The binder covers a largely hydrophobic surface of an asterid nucleotide-diphospho-sugar transferase, formed by a helix, a neighbouring strand and their flanking loops. All structures and outcomes described here are computed predictions, untested by experiment.

The target sequence is: MYRDELETALDGASMANKTVIITIVNRAYTEGDKPMLDIFLDGFWLGENTRQLTNHLLVVAVDQTAFERCRFLRLHCYWLKTEGKDFANEKTFMSKDFIKMMWKRTHFLGDVLRRGYNFVFTVSQF

The starting design, a 63-residue minibinder, is: DPKFVIILNDDKDDPDALAEFLLQVKFLYMLLPDDGIDFTPYSYRDSNGNLVVVFTEKDDDDQ

The predicted pose of the binder on its target:
Amino acid sequence: MYRDELETALDGASMANKTVIITIVNRAYTEGDKPMLDIFLDGFWLGENTRQLTNHLLVVAVDQTAFERCRFLRLHCYWLKTEGKDFANEKTFMSKDFIKMMWKRTHFLGDVLRRGYNFVFTVSQF
Amino acid sequence: DPKFVIILNDDKDDPDALAEFLLQVKFLYMLLPDDGIDFTPYSYRDSNGNLVVVFTEKDDDDQ
Repeated sequence: MYRDELETALDGASMANKTVIITIVNRAYTEGDKPMLDIFLDGFWLGENTRQLTNHLLVVAVDQTAFERCRFLRLHCYWLKTEGKDFANEKTFMSKDFIKMMWKRTHFLGDVLRRGYNFVFTVSQF
Repeated sequence: DPKFVIILNDDKDDPDALAEFLLQVKFLYMLLPDDGIDFTPYSYRDSNGNLVVVFTEKDDDDQ
């Protein structure tokens, strides 16, 4: 059995029942004095019984900046490679790039299911 | 026994976030017609106000 980067990340983040908490982020989600990623993580840290759930969070980055932030925060990280930089600053709802990103997210989540994992996916704004 | 769950953590007053959430649900429903899994989507608001859509396998039992 060979193990690629995605399988390694899923196995590392999964609960005993093969459930993974997934969020997908870009550079815009990691920028600023109060990045949305940090606010999202604070929700885990402030909860009484949710602190341990960060061990089962897989952060899927769509650009290099988001991936490096995830690595800096010492989370489980996977870099979902995309064509160029279409998604690093994407905020335009329903643009061609937005729809492309949505389909790449969808295919990624389908791949997670095909590998035999369950997931809880939290929707993040781009 | 849910197979996967999609959660919108927000944001009562953000219609773009809601629209993005619904579009993600729709795309998954369109893509996953069957790798041998037949889904029954169910939605609700949890106690924290999050909108949750649960996809469960259509199972052998109707219990």

The binder's first strand pairs with the target backbone at Phe119, Phe121 and Val123, while its first helix lies along the target helix. Each trial modifies the running best, initially the starting design.

The first trial changes Glu20 to Trp and Met30 to Phe. Glu20 forms a salt bridge with target Arg105 and touches Phe98, Met102 and Val123; Met30 rests on target Trp103. Modelled binding drops sharply, and no reliable pose emerges. Trading a charge pair for a bulky ring may contribute, although neither substitution is isolated.

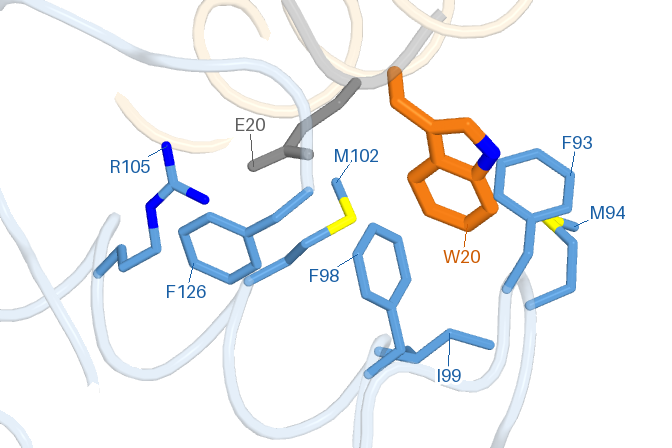
Glu20 to Trp near target Phe98, Met102 and Arg105, with the old side chain gray, the new one orange and target residues blue. Each close-up shows one of several predicted models, with close polar atoms joined by dashes; the text goes by what most predictions agree on, which may be fewer bonds.

The second trial changes Val5 to Ile, Asp13 to Asn and Phe27 to Gln. Val5 pairs with the target strand beside Val120, Asp13 has no stable contact, and Phe27 covers target Met102, Trp103 and Thr106. Together they give a severely compromised predicted affinity. The binder's placement is uncertain, but a polar amide plausibly suits the greasy patch beneath position 27 poorly.

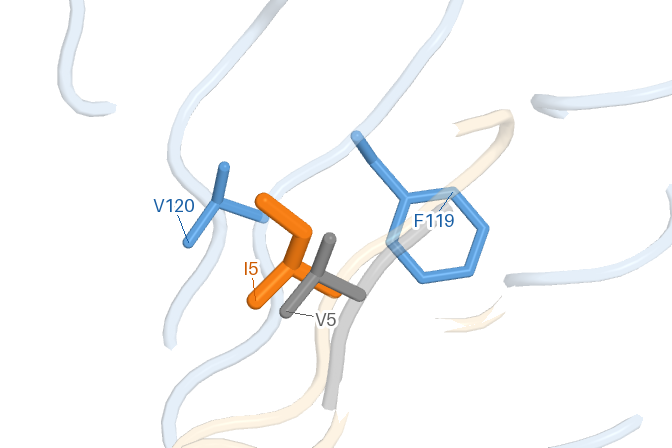
Val5 to Ile beside target Phe119 and Val120.

Next come Val5 to Leu, Ile7 to Val and Phe21 to Leu. Both strand residues touch target Val120, and Phe21 meets target Val123. Predicted affinity is heavily compromised. No dependable complex is available to explain this, though reshaping three hydrophobic side chains together may disturb the strand pairing.

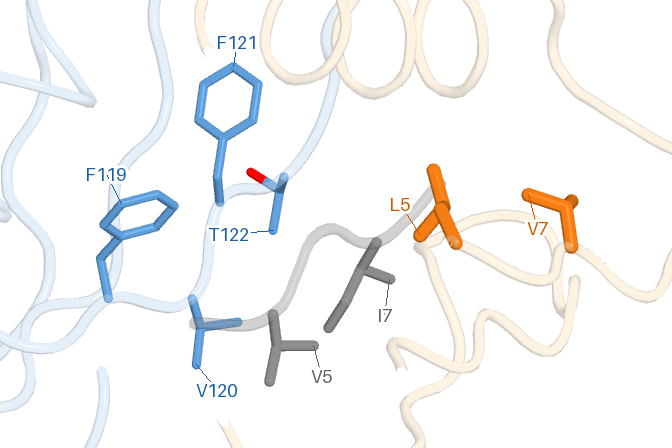
Ile7 to Val and Val5 to Leu, overlaid on the earlier pose beside target Phe119 to Thr122.

The fourth trial combines Val5 to Thr, Asp16 to Phe and Gln24 to Ala. Val5 adjoins target Val120 and Asp16 touches target Phe93, while Gln24 contacts target Met102 and Phe121 and hydrogen-bonds to Arg105 and Thr106. This variant is predicted to bind far worse and has no well-defined pose. Alanine cannot supply those hydrogen bonds, which is one possible cause.

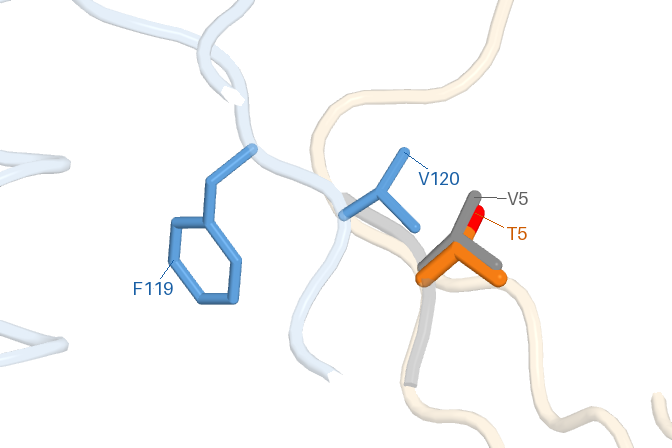
Val5 to Thr beside target Phe119 and Val120.

Leu23 to Phe and Phe27 to Arg alter residues lying, respectively, on target Met94 and the patch around target Trp103. The binder bearing both is expected to engage much less tightly than the running best. It cannot be placed with confidence; as with glutamine, burying a polar group at position 27 may be costly.

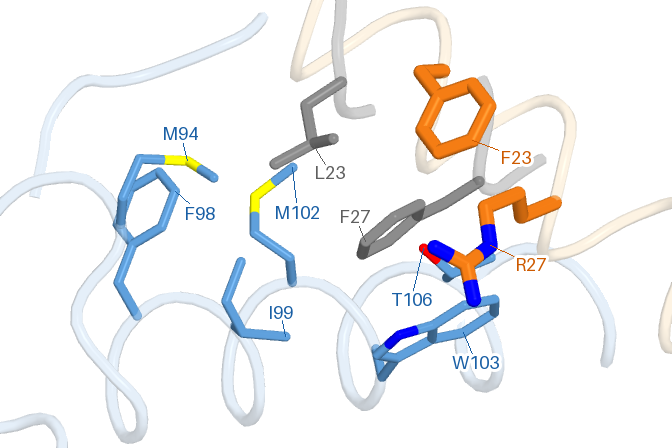
Phe27 to Arg and Leu23 to Phe, overlaid on the earlier pose near target Met94, Met102 and Trp103.

The sixth trial changes Asn9, which grazes target Phe40, to Pro, and Phe27, over the Trp103 patch, to Met. The pair renders the binder more potent in predicted binding and is carried forward. Met27 retains target Met102, Trp103 and Thr106, Pro9 brushes target Val123 and Gln125, and Gln24 loses target Phe121. Flexible, nonpolar methionine may fit the patch better, or proline may steady its loop.

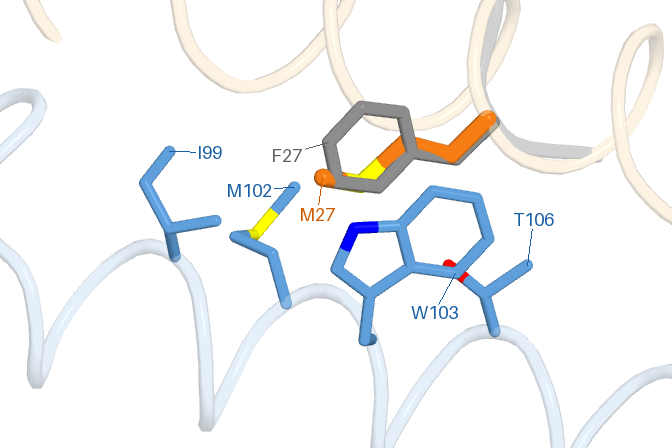
Phe27 to Met against target Met102, Trp103 and Thr106.

The seventh trial changes Ala17 to Thr and Ala19 to Tyr. Ala17 now lacks a stable contact, whereas Ala19 touches target Phe93. Modelled binding drops. Thr17 reaches target Phe126, Tyr19 keeps Phe93, and Ile7 gains target Thr122, so the contacts do not explain the decline.

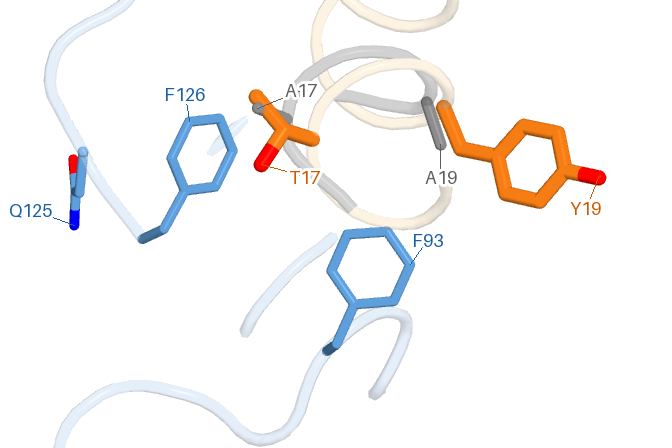
Ala19 to Tyr and Ala17 to Thr near target Phe93, Gln125 and Phe126.

Pro2 to Arg and Ile6 to Leu replace residues that only skim the target, the former at Asn118 and the latter at Phe121 and Val123. They give an improved predicted affinity, and both are kept. Arg2 hydrogen-bonds to target Asn118 and the backbone of Leu113 and Tyr117, while Leu6 settles against target Phe121 and Glu20 loses target Val123. Arginine's long, donor-rich side chain seems suited to carbonyls at the target helix's end, though leucine's packing may matter too.

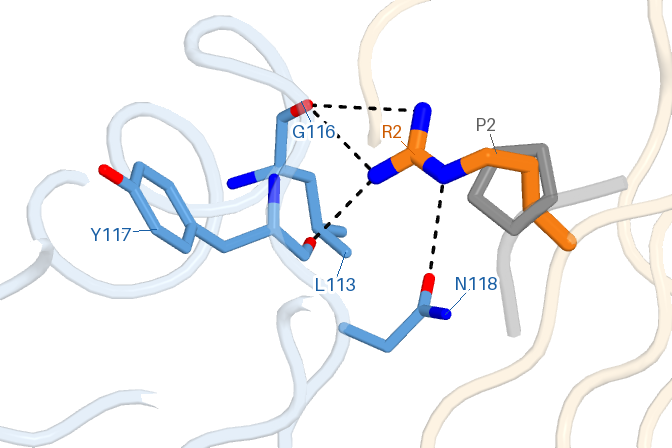
Pro2 to Arg near target Leu113, Tyr117 and Asn118.

The ninth trial changes Lys3 to Val and Leu28 to Thr. Lys3 lightly touches target Asn118 and Phe119; Leu28 rests against target Thr106 and Leu109. Predicted affinity is compromised. Val3 makes a backbone hydrogen bond to Asn118, but Thr28 scarcely reaches Thr106 and loses Leu109, suggesting that the shorter, polar side chain leaves a gap between the helices.

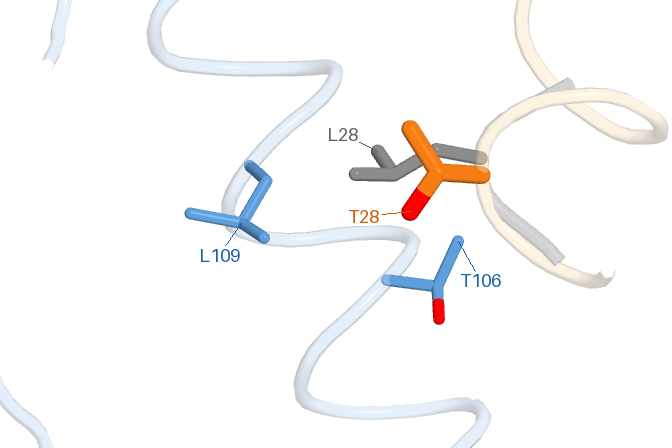
Leu28 to Thr beside target Thr106 and Leu109.

The tenth trial changes the same peripheral Lys3 to Asp, and Asp16, now without a lasting contact, to Glu. This variant binds worse in the prediction. The Asp3 backbone bonds to target Asn118 and Phe119, Glu16 grazes target Phe93, and Pro9 gains target Thr122. These gains leave the result unexplained, although the added negative charge could be unfavorable.

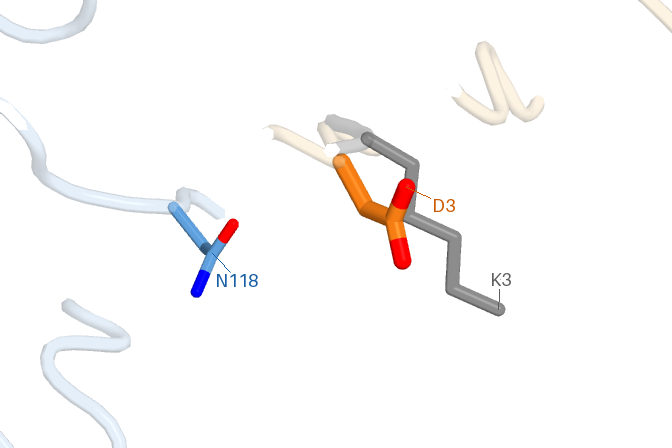
Lys3 to Asp beside target Asn118.

Arg2 to Leu and Leu6 to Ile revisit the residues that hydrogen-bond around target Tyr117 and lie against target Phe121. The resulting binder is expected to engage far less tightly than the running best, and no credible pose is found. Leucine cannot reproduce arginine's hydrogen bonds, but that is probably a partial explanation, since earlier designs dock with Pro2 and Ile6.

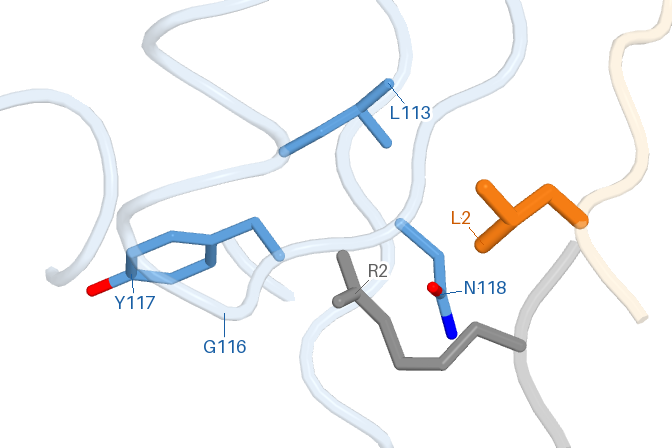
Arg2 to Leu, overlaid on the earlier pose near target Leu113, Tyr117 and Asn118.

The twelfth trial changes Gln24 to Val and Pro33 to Asp. Gln24 touches target Met102 and bonds to Arg105 and Thr106, whereas Pro33 has no persistent partner. The substitutions render the binder less potent in modelled binding. Val24 keeps only Met102 and Asp33 gains nothing, so the lost hydrogen bonds are the likely cause, consistent with the earlier alanine variant.

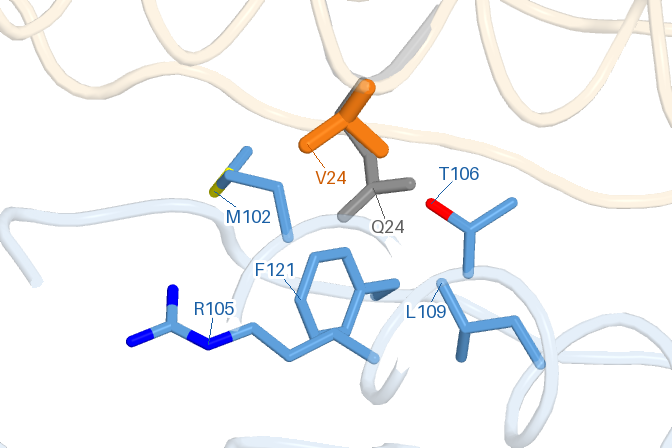
Gln24 to Val near target Met102, Arg105 and Thr106.

Glu20 to Met and Leu23 to Arg alter two residues that now lie on target Phe98 and Met102, with Glu20 also pairing with Arg105. Computed binding drops. Met20 adds target Phe93 and Phe126 but loses the salt bridge, and Arg23 exchanges Phe98 for target Met94. Wider hydrophobic contact apparently fails to offset the missing charge pair, the new charge on a nonpolar surface, or both.

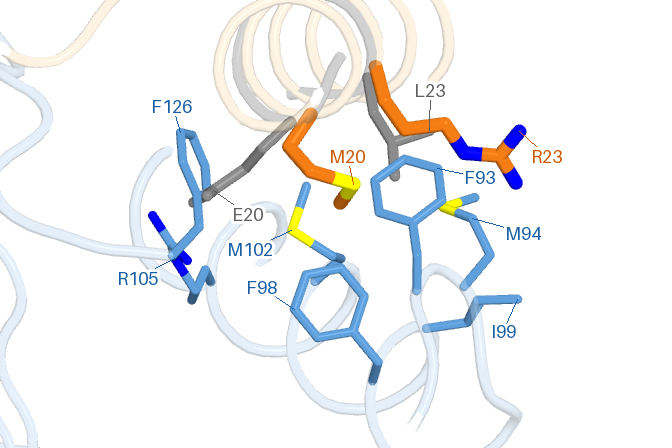
Glu20 to Met and Leu23 to Arg near target Met94, Phe98, Met102 and Arg105.

The fourteenth trial changes Arg2, bonded to target Leu113, Tyr117 and Asn118, to Tyr, and Lys12, against target Gln125, to Val. Together they give a reduced predicted affinity. Tyr2 merely brushes Asn118, although Val12 keeps Gln125 and Met30 gains target Trp103. As with leucine, losing arginine's hydrogen bonds is a plausible cost.

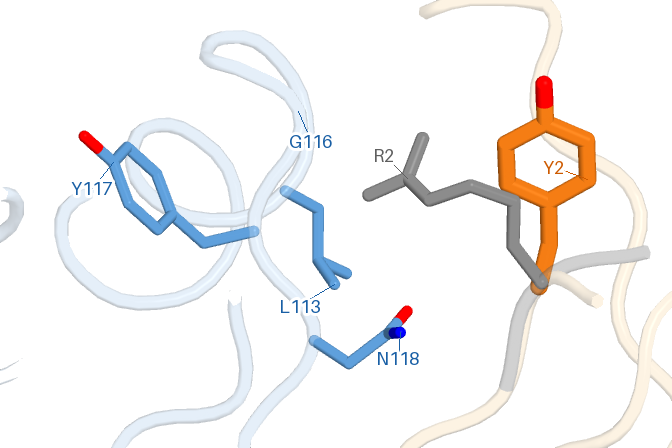
Arg2 to Tyr near target Leu113, Tyr117 and Asn118.

The fifteenth trial combines Val5 to Ile, Ile37 to Met and Asp60 to Pro. Of the original residues, only Val5 consistently meets the target, at the paired strand. Predicted affinity is improved, and all three are retained. Ile5 preserves valine's contacts, Pro60 makes no stable ones, and Met37 reaches target Leu113 and Arg114. Methionine's reach may extend the interface, though its effect is not isolated. Isoleucine's acceptance here also suggests that it does not by itself explain the second trial.

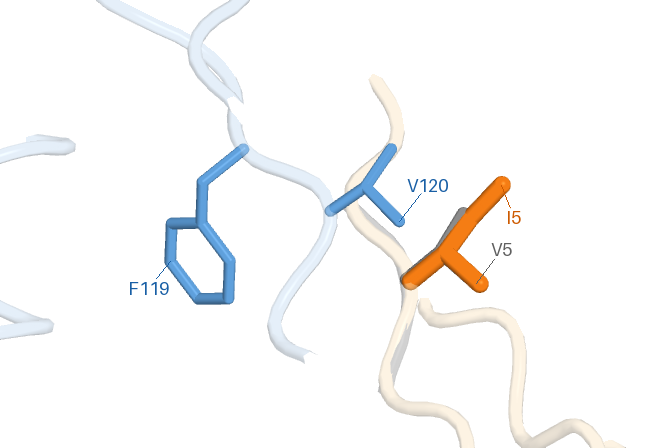
Val5 to Ile beside target Phe119 and Val120.

The sixteenth trial changes Ala17, now against target Phe126, to Asp, and Ala19, against target Phe93, to Met. This variant is predicted to bind worse. Asp17 loses Phe126 and only grazes target Gln125, while Met19 keeps Phe93. Elsewhere, Asp35 gains packing against target Arg114 and Arg2 loses its bond to target Asn118. Together with the seventh trial, this suggests that at least one of these positions prefers a small side chain.

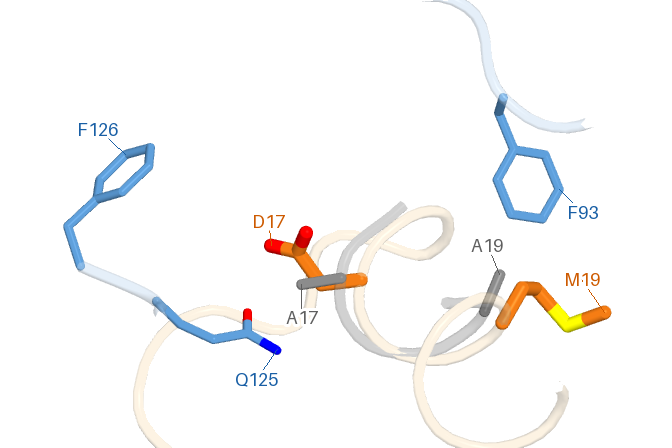
Ala19 to Met and Ala17 to Asp near target Phe93, Gln125 and Phe126.

The best design overall comes from the fifteenth trial and is predicted to bind far better than the starting design. It carries Pro2 to Arg, Val5 to Ile, Ile6 to Leu, Asn9 to Pro, Phe27 to Met, Ile37 to Met and Asp60 to Pro.

Its sequence is: DRKFILILPDDKDDPDALAEFLLQVKMLYMLLPDDGMDFTPYSYRDSNGNLVVVFTEKDPDDQ

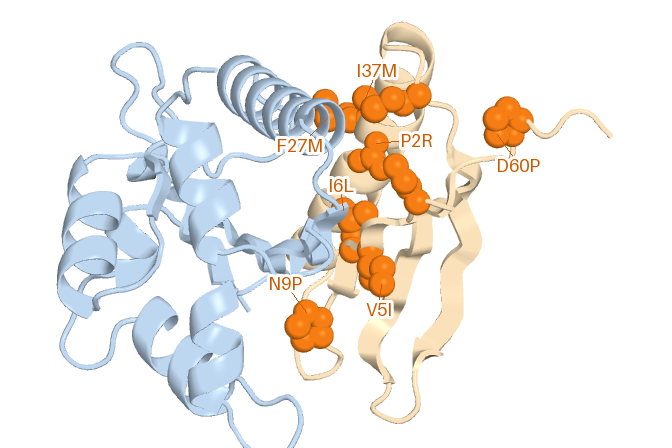
The final complex, with the target pale blue, the binder pale orange and side chains that differ from the start as orange spheres.

The predictions favor a hydrophobic binder strand, with Ile5 and Ile7 pairing along the target backbone and Phe4, Leu6 and Leu8 covering target Phe119, Phe121 and Val123. Against the target helix they favor nonpolar side chains: Leu23, Met27, Leu28, Leu31 and Leu32, extended by Met37. Polar binder residues belong where they have partners, with Arg2 at the target helix's end, Glu20 at Arg105, Gln24 at Arg105 and Thr106, and Asp35 at Arg114. Because substitutions come in groups, individual preferences remain inferences. Within that limit, the predictions discourage polar or charged residues at binder positions 23, 27 and 28, replacing Lys3, enlarging Ala17 and Ala19 together, and exchanging the polar bonds of Arg2, Glu20 or Gln24 for hydrophobic contact.